Researcher: The surface this antibody Fv covers is a patch of short strands and loops on a target listed as bacterial argininosuccinate lyase, possibly one domain of it.

The target sequence is: MRAIPALKGGLFVLLAISASAGPALAEDLTFTLNNATGAAVTEFYLSPANVDDWEENLLGNDALPAGTATDVTVADGRTTCLYDIKTVFKDGDEVDDRGIDLCQLGAYTIHE

The starting heavy and light chains are: VH: EVQLVESGGGLVQPGGSLRLSCAASGFTFGDYEMNWVRQAPGKGLEWVSYISPEGKRTYYADSVKGRFTISRDNAKNSLYLQMNSLRAEDTAVYYCARLTLYETEQNLFFLLEYWGQGTLVTVSS VL: DIVMTQSPLSLPVTPGEPASISCRSSQSLLHSNGNILLDWYLQKPGQSPQLLIYLASNRFSGVPDRFSGSGSGTDFTLKISRVEAEDVGVYYCMQQYWDITFGQGTRLEIK

In silico complex, binder last:
């Protein structure tokens, strides 16, 4: 167990896992979603970069409490790596993070 | 050594105002979420307010919304609670507390680990 | 929104005997990621609260092994296998699933 300071801004700590690139057919993307904020996240969405098609809430009915983590699987049938991310907190606040490469990302950390 | 020292408590009349301070030392104050928690005499603990490390997010218990304002000055390593329109039920010892994020290989979790000694606020005619 | 209810509110114990404190939440504190977002605190007379147990069952650093926590969902228990004089104080459960909410406290006293 180690204490970590709150991260500021959009910098992510990545553990790059070198997996062989799959075939050009769609494969599920997986990553760890960390909520490093003091507020529960109620909704989490992805859209292919610059499309603004947010689709379904990837947390389903389970909010992600403050200071917790969960695994997320992206099974949308696409081969693209770049996604825009929308995070919705329990008070209705929304934060966007654009152009995230989910093919190389081991973890995505929500900050302020 | 992490230290949190509250000050600014005292006797105030109903409807009055008071500003509490919490001086932080032994850690990089601007990296941590901070909270106020209060305890009425002879009663249990009640969470009052939260502030994010840069001060962008604040949350309040329903019992104090609209009357209390949490703030911080990271350059001075200080946390504040402005209390307005005070009522008898606000009488309590007020603690500042640091919320610490921990990570293991399998878990991420917050602990409300470090607490100050508290400062007493008495609201009485 | 989450109400935390402790019982008993007062617990006189003979030194050397076990003690058990219950905490109930108005909704499940078990997240689908496996975390149980329930902590226990002790406030000794004249002191600030100190963390005892985190995530329902993990002893915090420096906490004696006579303290143990258990439970899942909405029902939680803190046990002290053999109460010592230094264990006197008020025990609080606390949830962090939504905001922070404490139970009312259980006052443990030596009789």
């Amino acid at each position: 167990m180690r204490a970590i300071p709150a991260l500021k801004g959009g910098l992510f700590v990545l553990l790059a896992i070198s997996a062989s690139a799959g075939p050009a057919l769609a494969e599920d993307l997986t990553f760890t979603l960390n909520n490093a904020t003091g507020a529960a996240v109620t909704e989490f969405y992805l859209s292919p970069a610059n499309v603004d098609d947010w689709e379904e809430n990837l947390l389903g009915n389970d909010a992600l409490p403050a200071g917790t983590a969960t695994d997320v699987t992206v099974a949308d049938g696409r081969t693209t790596c770049l996604y825009d991310i929308k995070t919705v907190f329990k008070d209705g606040d929304e934060v966007d993070d654009r152009g995230i490469d989910l093919c190389q990302l081991g973890a995505y950390t929500i900050h302020e | 050594e992490v230290q949190l020292v509250e000050s600014g408590g005292g006797l105030v009349q109903p409807g009055g105002s008071l500003r509490l301070s919490c001086a932080a030392s032994g850690f990089t104050f601007g990296d941590y979420e901070m909270n106020w928690v209060r305890q009425a005499p002879g009663k249990g603990l009640e969470w009052v307010s939260y502030i994010s490390p840069e001060g962008k997010r604040t949350y309040y218990a329903d019992s104090v919304k609209g009357r209390f304002t949490i703030s911080r000055d990271n350059a001075k390593n200080s946390l504040y609670l402005q209390m307005n329109s005070l009522r008898a039920e606000d009488t309590a010892v007020y603690y500042c507390a640091r919320l610490t994020l921990y990570e293991t290989e399998q878990n991420l979790f917050f602990l409300l680990e470090y607490w100050g000694q508290g400062t007493l606020v008495t609201v009485s005619s | 929104d989450i109400v935390m209810t402790q019982s008993p509110l007062s617990l006189p114990v003979t030194p050397g005997e076990p003690a058990s404190i219950s905490c109930r939440s108005s909704q499940s504190l078990l997240h689908s990621n496996g975390n149980i977002l329930l902590d226990w605190y002790l406030q000794k007379p004249g002191q600030s609260p100190q963390l005892l147990i985190y995530l329902a069952s993990n002893r915090f650093s420096g906490v004696p092994d006579r303290f143990s926590g258990s439970g899942s969902g909405t029902d939680f228990t803190l046990k002290i296998s053999r109460v010592e004089a230094e264990d006197v104080g008020v025990y609080y459960c606390m949830q962090q699933y939504w905001d922070i909410t404490f139970g009312q406290g259980t006052r443990l006293e030596i009789k």

Numbering is sequential along each chain, with no antibody scheme applied. What kind of evidence is there?

Modeller: Every structure and binding effect here is predicted by computation, and none comes from an experiment.

Researcher: The first variant is heavy p.Tyr32Trp/p.Tyr50Glu/p.Arg57Ile with light p.Leu37Tyr. Tyr32 grazes target Pro5, Tyr50 hydrogen-bonds to the target Gly38 backbone, Arg57 forms salt bridges with target Asp93 and Glu112, and Leu37 lies against target Pro65 and Thr68. What happens?

Modeller: It is predicted to bind far worse, with no reliable pose. Removing a positive charge and adding a negative one near an acidic patch may contribute, but the four substitutions cannot be separated.

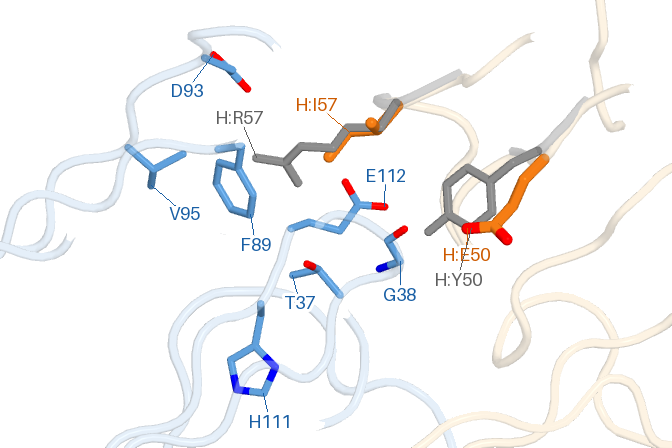
Heavy p.Tyr50Glu/p.Arg57Ile overlaid on the earlier pose near target Gly38, Asp93 and Glu112, with old side chains gray, new ones orange and target residues blue. In every panel, a dashed line is a polar contact in that particular model; only those that persist from model to model count as bonds in the text.

Researcher: What about heavy p.Leu108Met with light p.Asn33Asp? Leu108, in CDR-H3, touches target Asn34, Gly67 and Thr68. Asn33, in CDR-L1, touches target Thr70 and hydrogen-bonds to the Ala69 backbone.

Modeller: The modelled interface improves, making this the best design so far. Met108 additionally reaches target Asn35 and Ala36, while light Asp33 keeps the hydrogen bond and meets target Thr68. The pose shifts, and heavy Glu33 replaces Tyr50 in bonding to target Gly38. Flexible methionine may fit this surface better, though either substitution could be responsible.

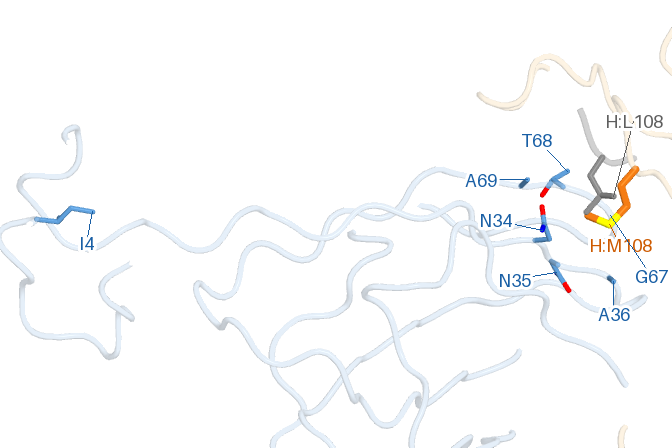
Heavy p.Leu108Met beside target Asn34, Asn35, Ala36, Gly67 and Thr68.

Researcher: Next is heavy p.Glu33Gly/p.Pro53Leu/p.Leu101Tyr/p.Phe109Tyr. Glu33 makes that bond, Pro53 rests on target Glu112, Leu101 meets target Ala36, and Phe109 brushes target Gly67.

Modeller: The modelled interaction gets much weaker, and no dependable pose emerges. Glycine cannot supply the side-chain hydrogen bond, which is one possible cause among several.

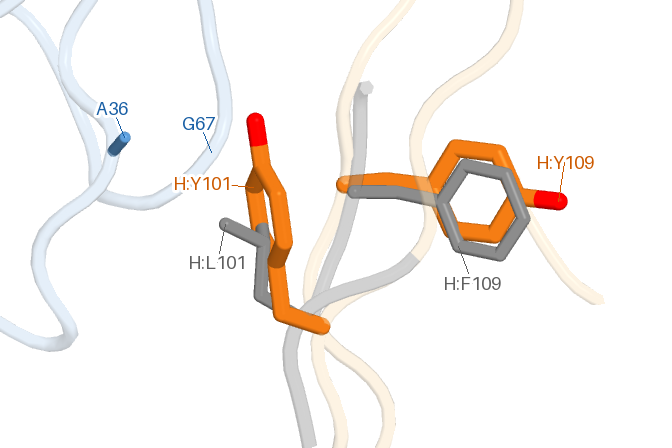
Heavy p.Leu101Tyr/p.Phe109Tyr with target Ala36 and Gly67.

Researcher: And heavy p.Phe109Val with light p.Tyr97Trp/p.Trp98Asp/p.Asp99Thr? Phe109 still brushes target Gly67. In CDR-L3, Tyr97 touches target Pro65, Trp98 covers target Ala40, Thr42, Ala63 and Lys90, and Asp99 forms a salt bridge with that lysine.

Modeller: This is computed to be highly unfavorable, leaving the pose uncertain. Giving up a broad aromatic contact and a salt bridge together is a plausible explanation.

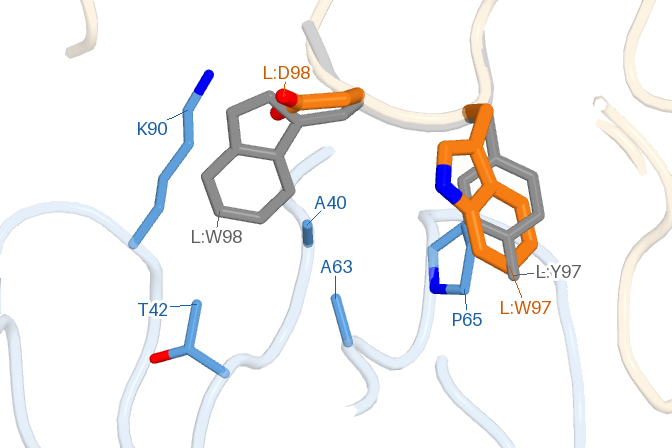
Light p.Tyr97Trp/p.Trp98Asp overlaid on the earlier pose near target Ala40, Thr42, Ala63, Pro65 and Lys90.

Researcher: How does heavy p.Phe110Tyr with light p.Leu37Ala fare? Phe110 sits against target Ala36, Thr37, Gly38, Ala66 and Gly67, and Leu37 against target Pro65 and Thr68.

Modeller: The modelled interface deteriorates sharply, with no trustworthy pose. The added hydroxyl may not fit, or alanine may be too short to preserve the packing.

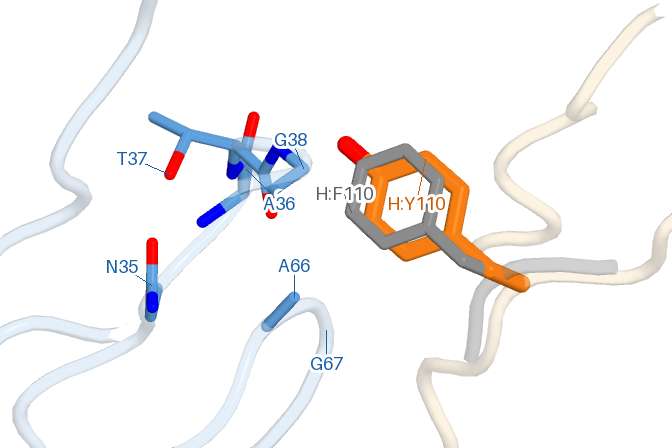
Heavy p.Phe110Tyr among target Ala36, Thr37, Gly38, Ala66 and Gly67.

Researcher: What of heavy p.Phe110His alone, against those same target residues?

Modeller: That single substitution is predicted to bind far worse, again without a credible pose. These two target loops offer mostly backbone and small side chains, which probably suit a nonpolar ring better than smaller, polar histidine.

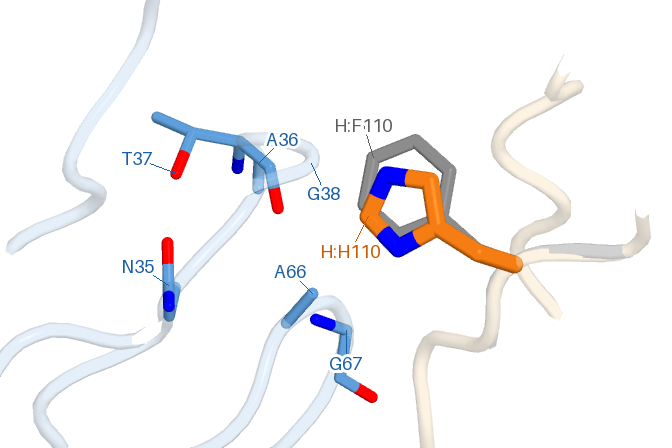
Heavy p.Phe110His overlaid on the earlier pose near target Ala36, Thr37, Gly38, Ala66 and Gly67.

Researcher: Now heavy p.Leu101Phe, where the CDR-H3 leucine touches target Ala36.

Modeller: The modelled interaction gets stronger, and the substitution is kept. Phe101 touches the same alanine, while heavy Met108 loses contact with it. A flat ring may cover it better, but the contacts do not explain the gain.

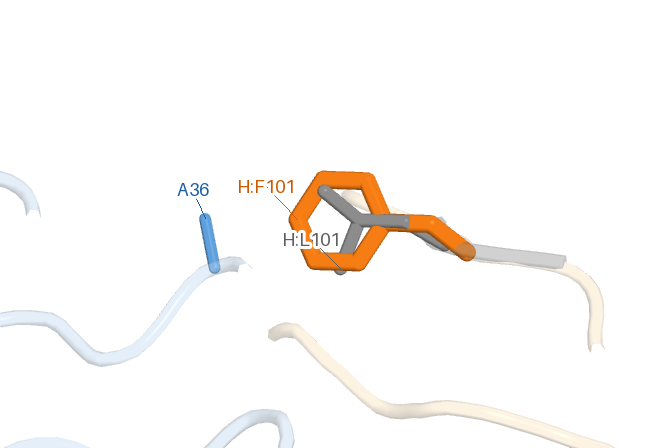
Heavy p.Leu101Phe beside target Ala36.

Researcher: Consider heavy p.Glu33Asp/p.Leu99Trp. Both old residues touch target Gly38, and Glu33 hydrogen-bonds to its backbone.

Modeller: The pair is computed to be favorable and joins the best design so far. Trp99 now both packs against Gly38 and bonds to its backbone, while Asp33 sits near the like charge of target Glu112. The pose shifts, and heavy Tyr59 loses a hydrogen bond to target Asp93. Glycine leaves its backbone exposed, so a large ring with an NH donor may suit it, although neither substitution appears alone.

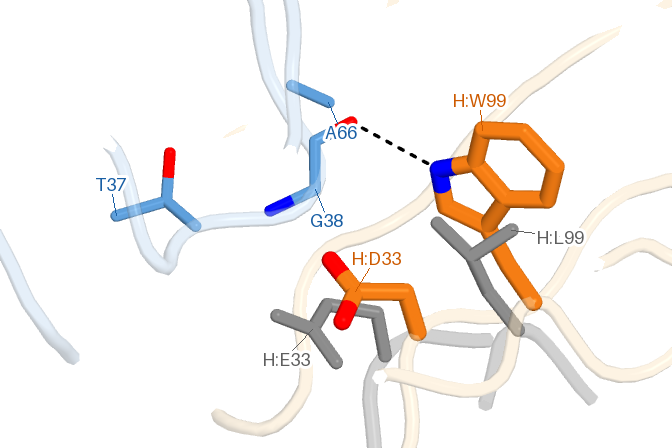
Heavy p.Glu33Asp/p.Leu99Trp near target Thr37, Gly38 and Ala66.

Researcher: Then comes heavy p.Arg57Tyr/p.Tyr59Phe/p.Phe109Met with light p.Asn35Asp. Arg57 pairs with target Asp93 and Glu112, and Tyr59 touches target Ala39, Lys90 and Asp91. Phe109 skims target Gly67, and Asn35 skims both Gly67 and Thr68.

Modeller: Predicted binding is much worse, and the pose is unresolved. Tyrosine cannot replace arginine's salt bridges, a likely cost, though the other substitutions may add to it.

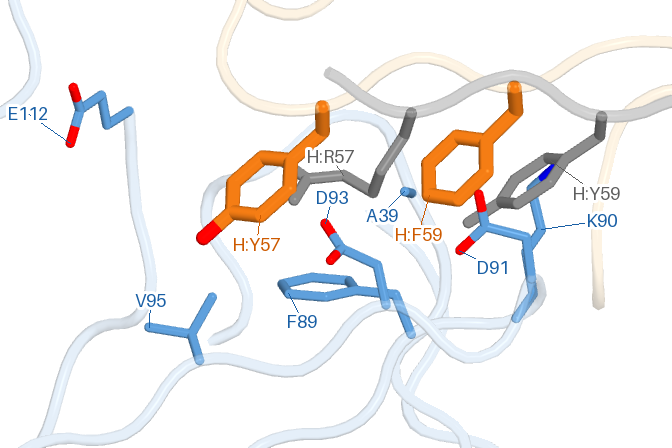
Heavy p.Arg57Tyr/p.Tyr59Phe near target Ala39, Phe89, Lys90, Asp91, Asp93 and Glu112.

Researcher: What does light p.Tyr97Trp do by itself? The tyrosine rests on target Pro65.

Modeller: The modelled interaction is essentially unchanged, so tyrosine stays. Tryptophan rests on the same proline, suggesting that either ring serves and that the earlier CDR-L3 variant suffered from its other substitutions.

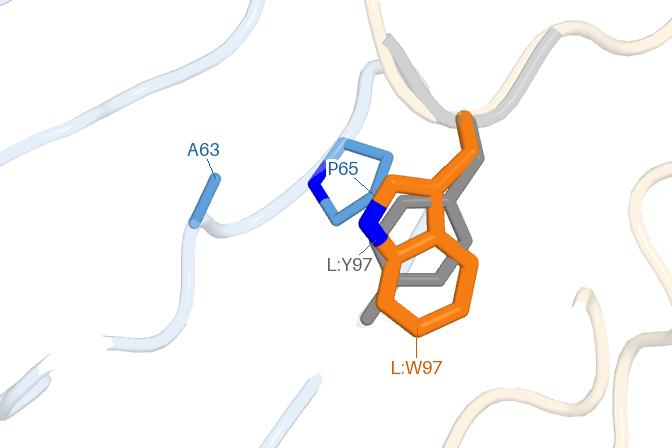
Light p.Tyr97Trp beside target Ala63 and Pro65.

Researcher: And heavy p.Thr58Asn with light p.Asp99Val? Thr58 grazes target Asp91, and Asp99 has its salt bridge to target Lys90.

Modeller: The modelled interface deteriorates greatly. The pose shifts, Asn58 still only grazes Asp91, and Val99 hardly reaches Lys90. The lost charge pair is the likelier cause.

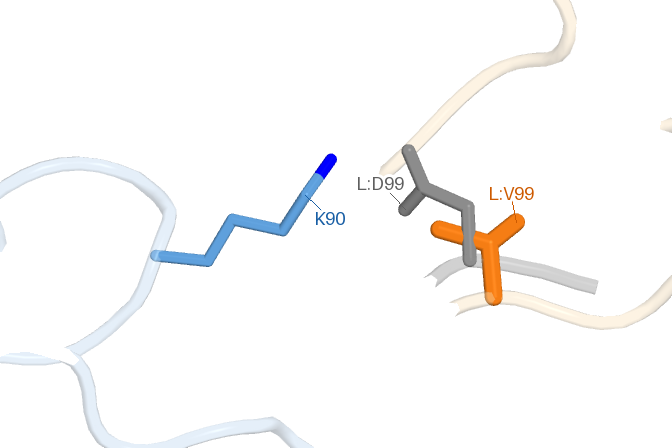
Light p.Asp99Val beside target Lys90.

Researcher: How about heavy p.Tyr59Asp/p.Met108Gln? Tyr59 touches target Ala39, Lys90 and Asp91, and Met108 spans target Asn34, Asn35 and Gly67 through Ala69.

Modeller: It is predicted to bind about equally well and is not carried forward. Asp59 forms a salt bridge with Lys90, Gln108 hydrogen-bonds to the Gly67 and Thr68 backbone, and the heavy Thr58 backbone bonds to Asp91. These polar gains may simply offset the lost packing.

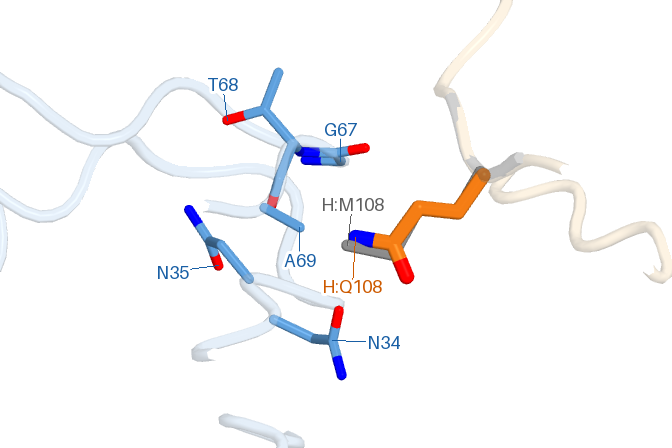
Heavy p.Met108Gln near target Asn34, Asn35, Gly67, Thr68 and Ala69.

Researcher: Take heavy p.Thr58Lys/p.Glu105Pro/p.Glu113Asp with light p.His31Phe. Thr58 grazes target Asp91, neither glutamate has a lasting target contact, and His31 touches target Pro65 and Thr68.

Modeller: The modelled interaction gets stronger, and all four are kept. Phe31 extends the contact to target Leu64, and heavy Met108 regains target Ala36. Lys58 only grazes Asp91, while Pro105 and Asp113 make no stable contact. Nonpolar packing by Phe31 is a reasonable explanation, but effects on charge or loop shape cannot be excluded.

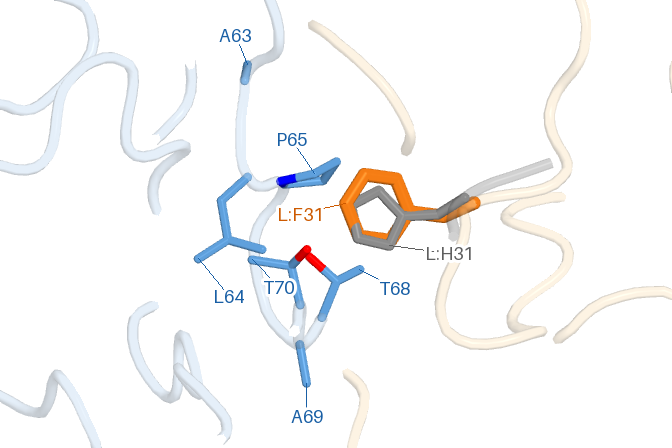
Light p.His31Phe beside target Leu64, Pro65 and Thr68.

Researcher: What follows from light p.Ser32Phe/p.Asp99Gly? Ser32 brushes target Ala69 and Thr70, and Asp99 pairs with target Lys90.

Modeller: This is computed to be strongly unfavorable. Phe32 meets target Asp62, but Gly99 scarcely touches Lys90, and light Tyr97 loses target Pro65. The missing salt bridge is again suspect, and glycine may also loosen the loop.

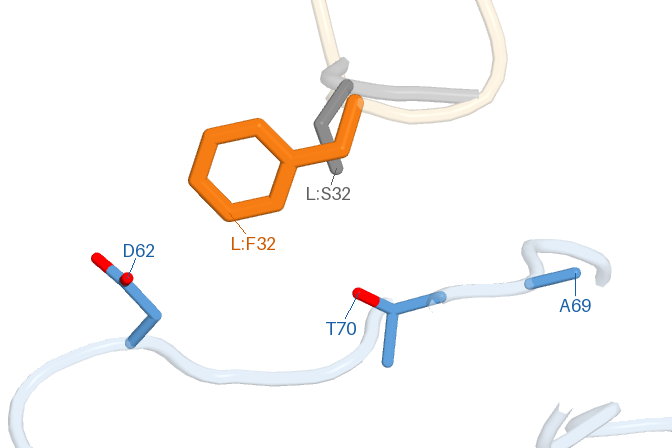
Light p.Ser32Phe near target Asp62, Ala69 and Thr70.

Researcher: And heavy p.Arg57Ile/p.Phe110Ser? Arg57 touches target Phe89 and pairs with Asp93 and Glu112, while Phe110 covers target Ala36 through Gly38, Ala66 and Gly67.

Modeller: It is predicted to bind far worse. Neither new residue holds a target contact, the pose shifts, and heavy Trp99 loses its bond to target Gly38. Two anchors probably disappear at once.

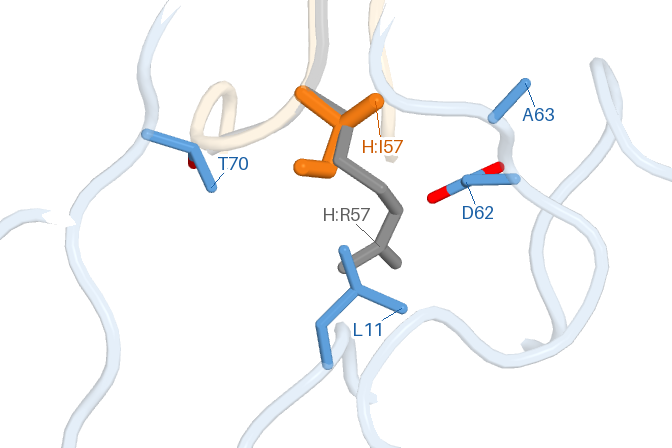
Heavy p.Arg57Ile, with the old binder overlaid on the new pose, and target Leu11, Asp62, Ala63 and Thr70.

Researcher: Which design is best overall?

Modeller: The one carrying heavy p.Glu33Asp/p.Thr58Lys/p.Leu99Trp/p.Leu101Phe/p.Glu105Pro/p.Leu108Met/p.Glu113Asp and light p.His31Phe/p.Asn33Asp. It is predicted to bind far better than the start, with a confidently modelled interface.

Its sequence is: VH: EVQLVESGGGLVQPGGSLRLSCAASGFTFGDYDMNWVRQAPGKGLEWVSYISPEGKRKYYADSVKGRFTISRDNAKNSLYLQMNSLRAEDTAVYYCARWTFYETPQNMFFLLDYWGQGTLVTVSS VL: DIVMTQSPLSLPVTPGEPASISCRSSQSLLFSDGNILLDWYLQKPGQSPQLLIYLASNRFSGVPDRFSGSGSGTDFTLKISRVEAEDVGVYYCMQQYWDITFGQGTRLEIK

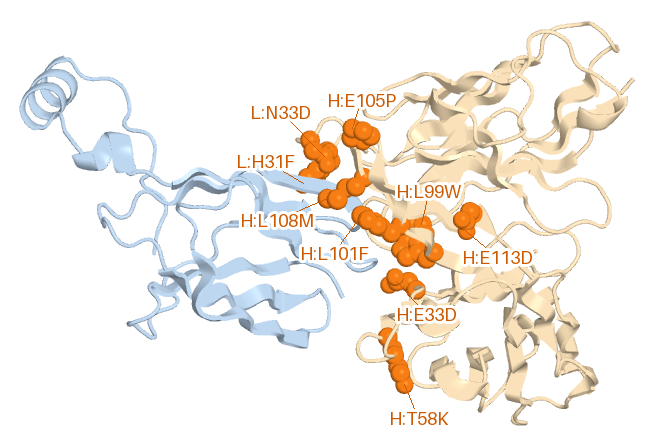
The final complex, with the target pale blue, the binder pale orange and side chains that differ from the start as orange spheres.

Researcher: So what does this target want from a binder?

Modeller: The predictions favor large, mostly nonpolar side chains over its two central loops. Heavy Phe110 spans them, heavy Phe101 covers target Ala36, and heavy Trp99 offers a ring and a hydrogen bond to target Gly38. Heavy Met108 packs alongside, though glutamine appears workable together with heavy Asp59. Light Phe31, Leu37 and an aromatic at light 97 surround target Pro65, with light Trp98 covering the neighboring surface.

They also favor complementary charges: heavy Arg57 against target Asp93 and Glu112, and light Asp99 against target Lys90. Every variant lacking either is predicted to bind far worse, although each carries other substitutions too. The predictions argue against neutralizing those two positions and, most directly, against putting a more polar side chain at heavy 110.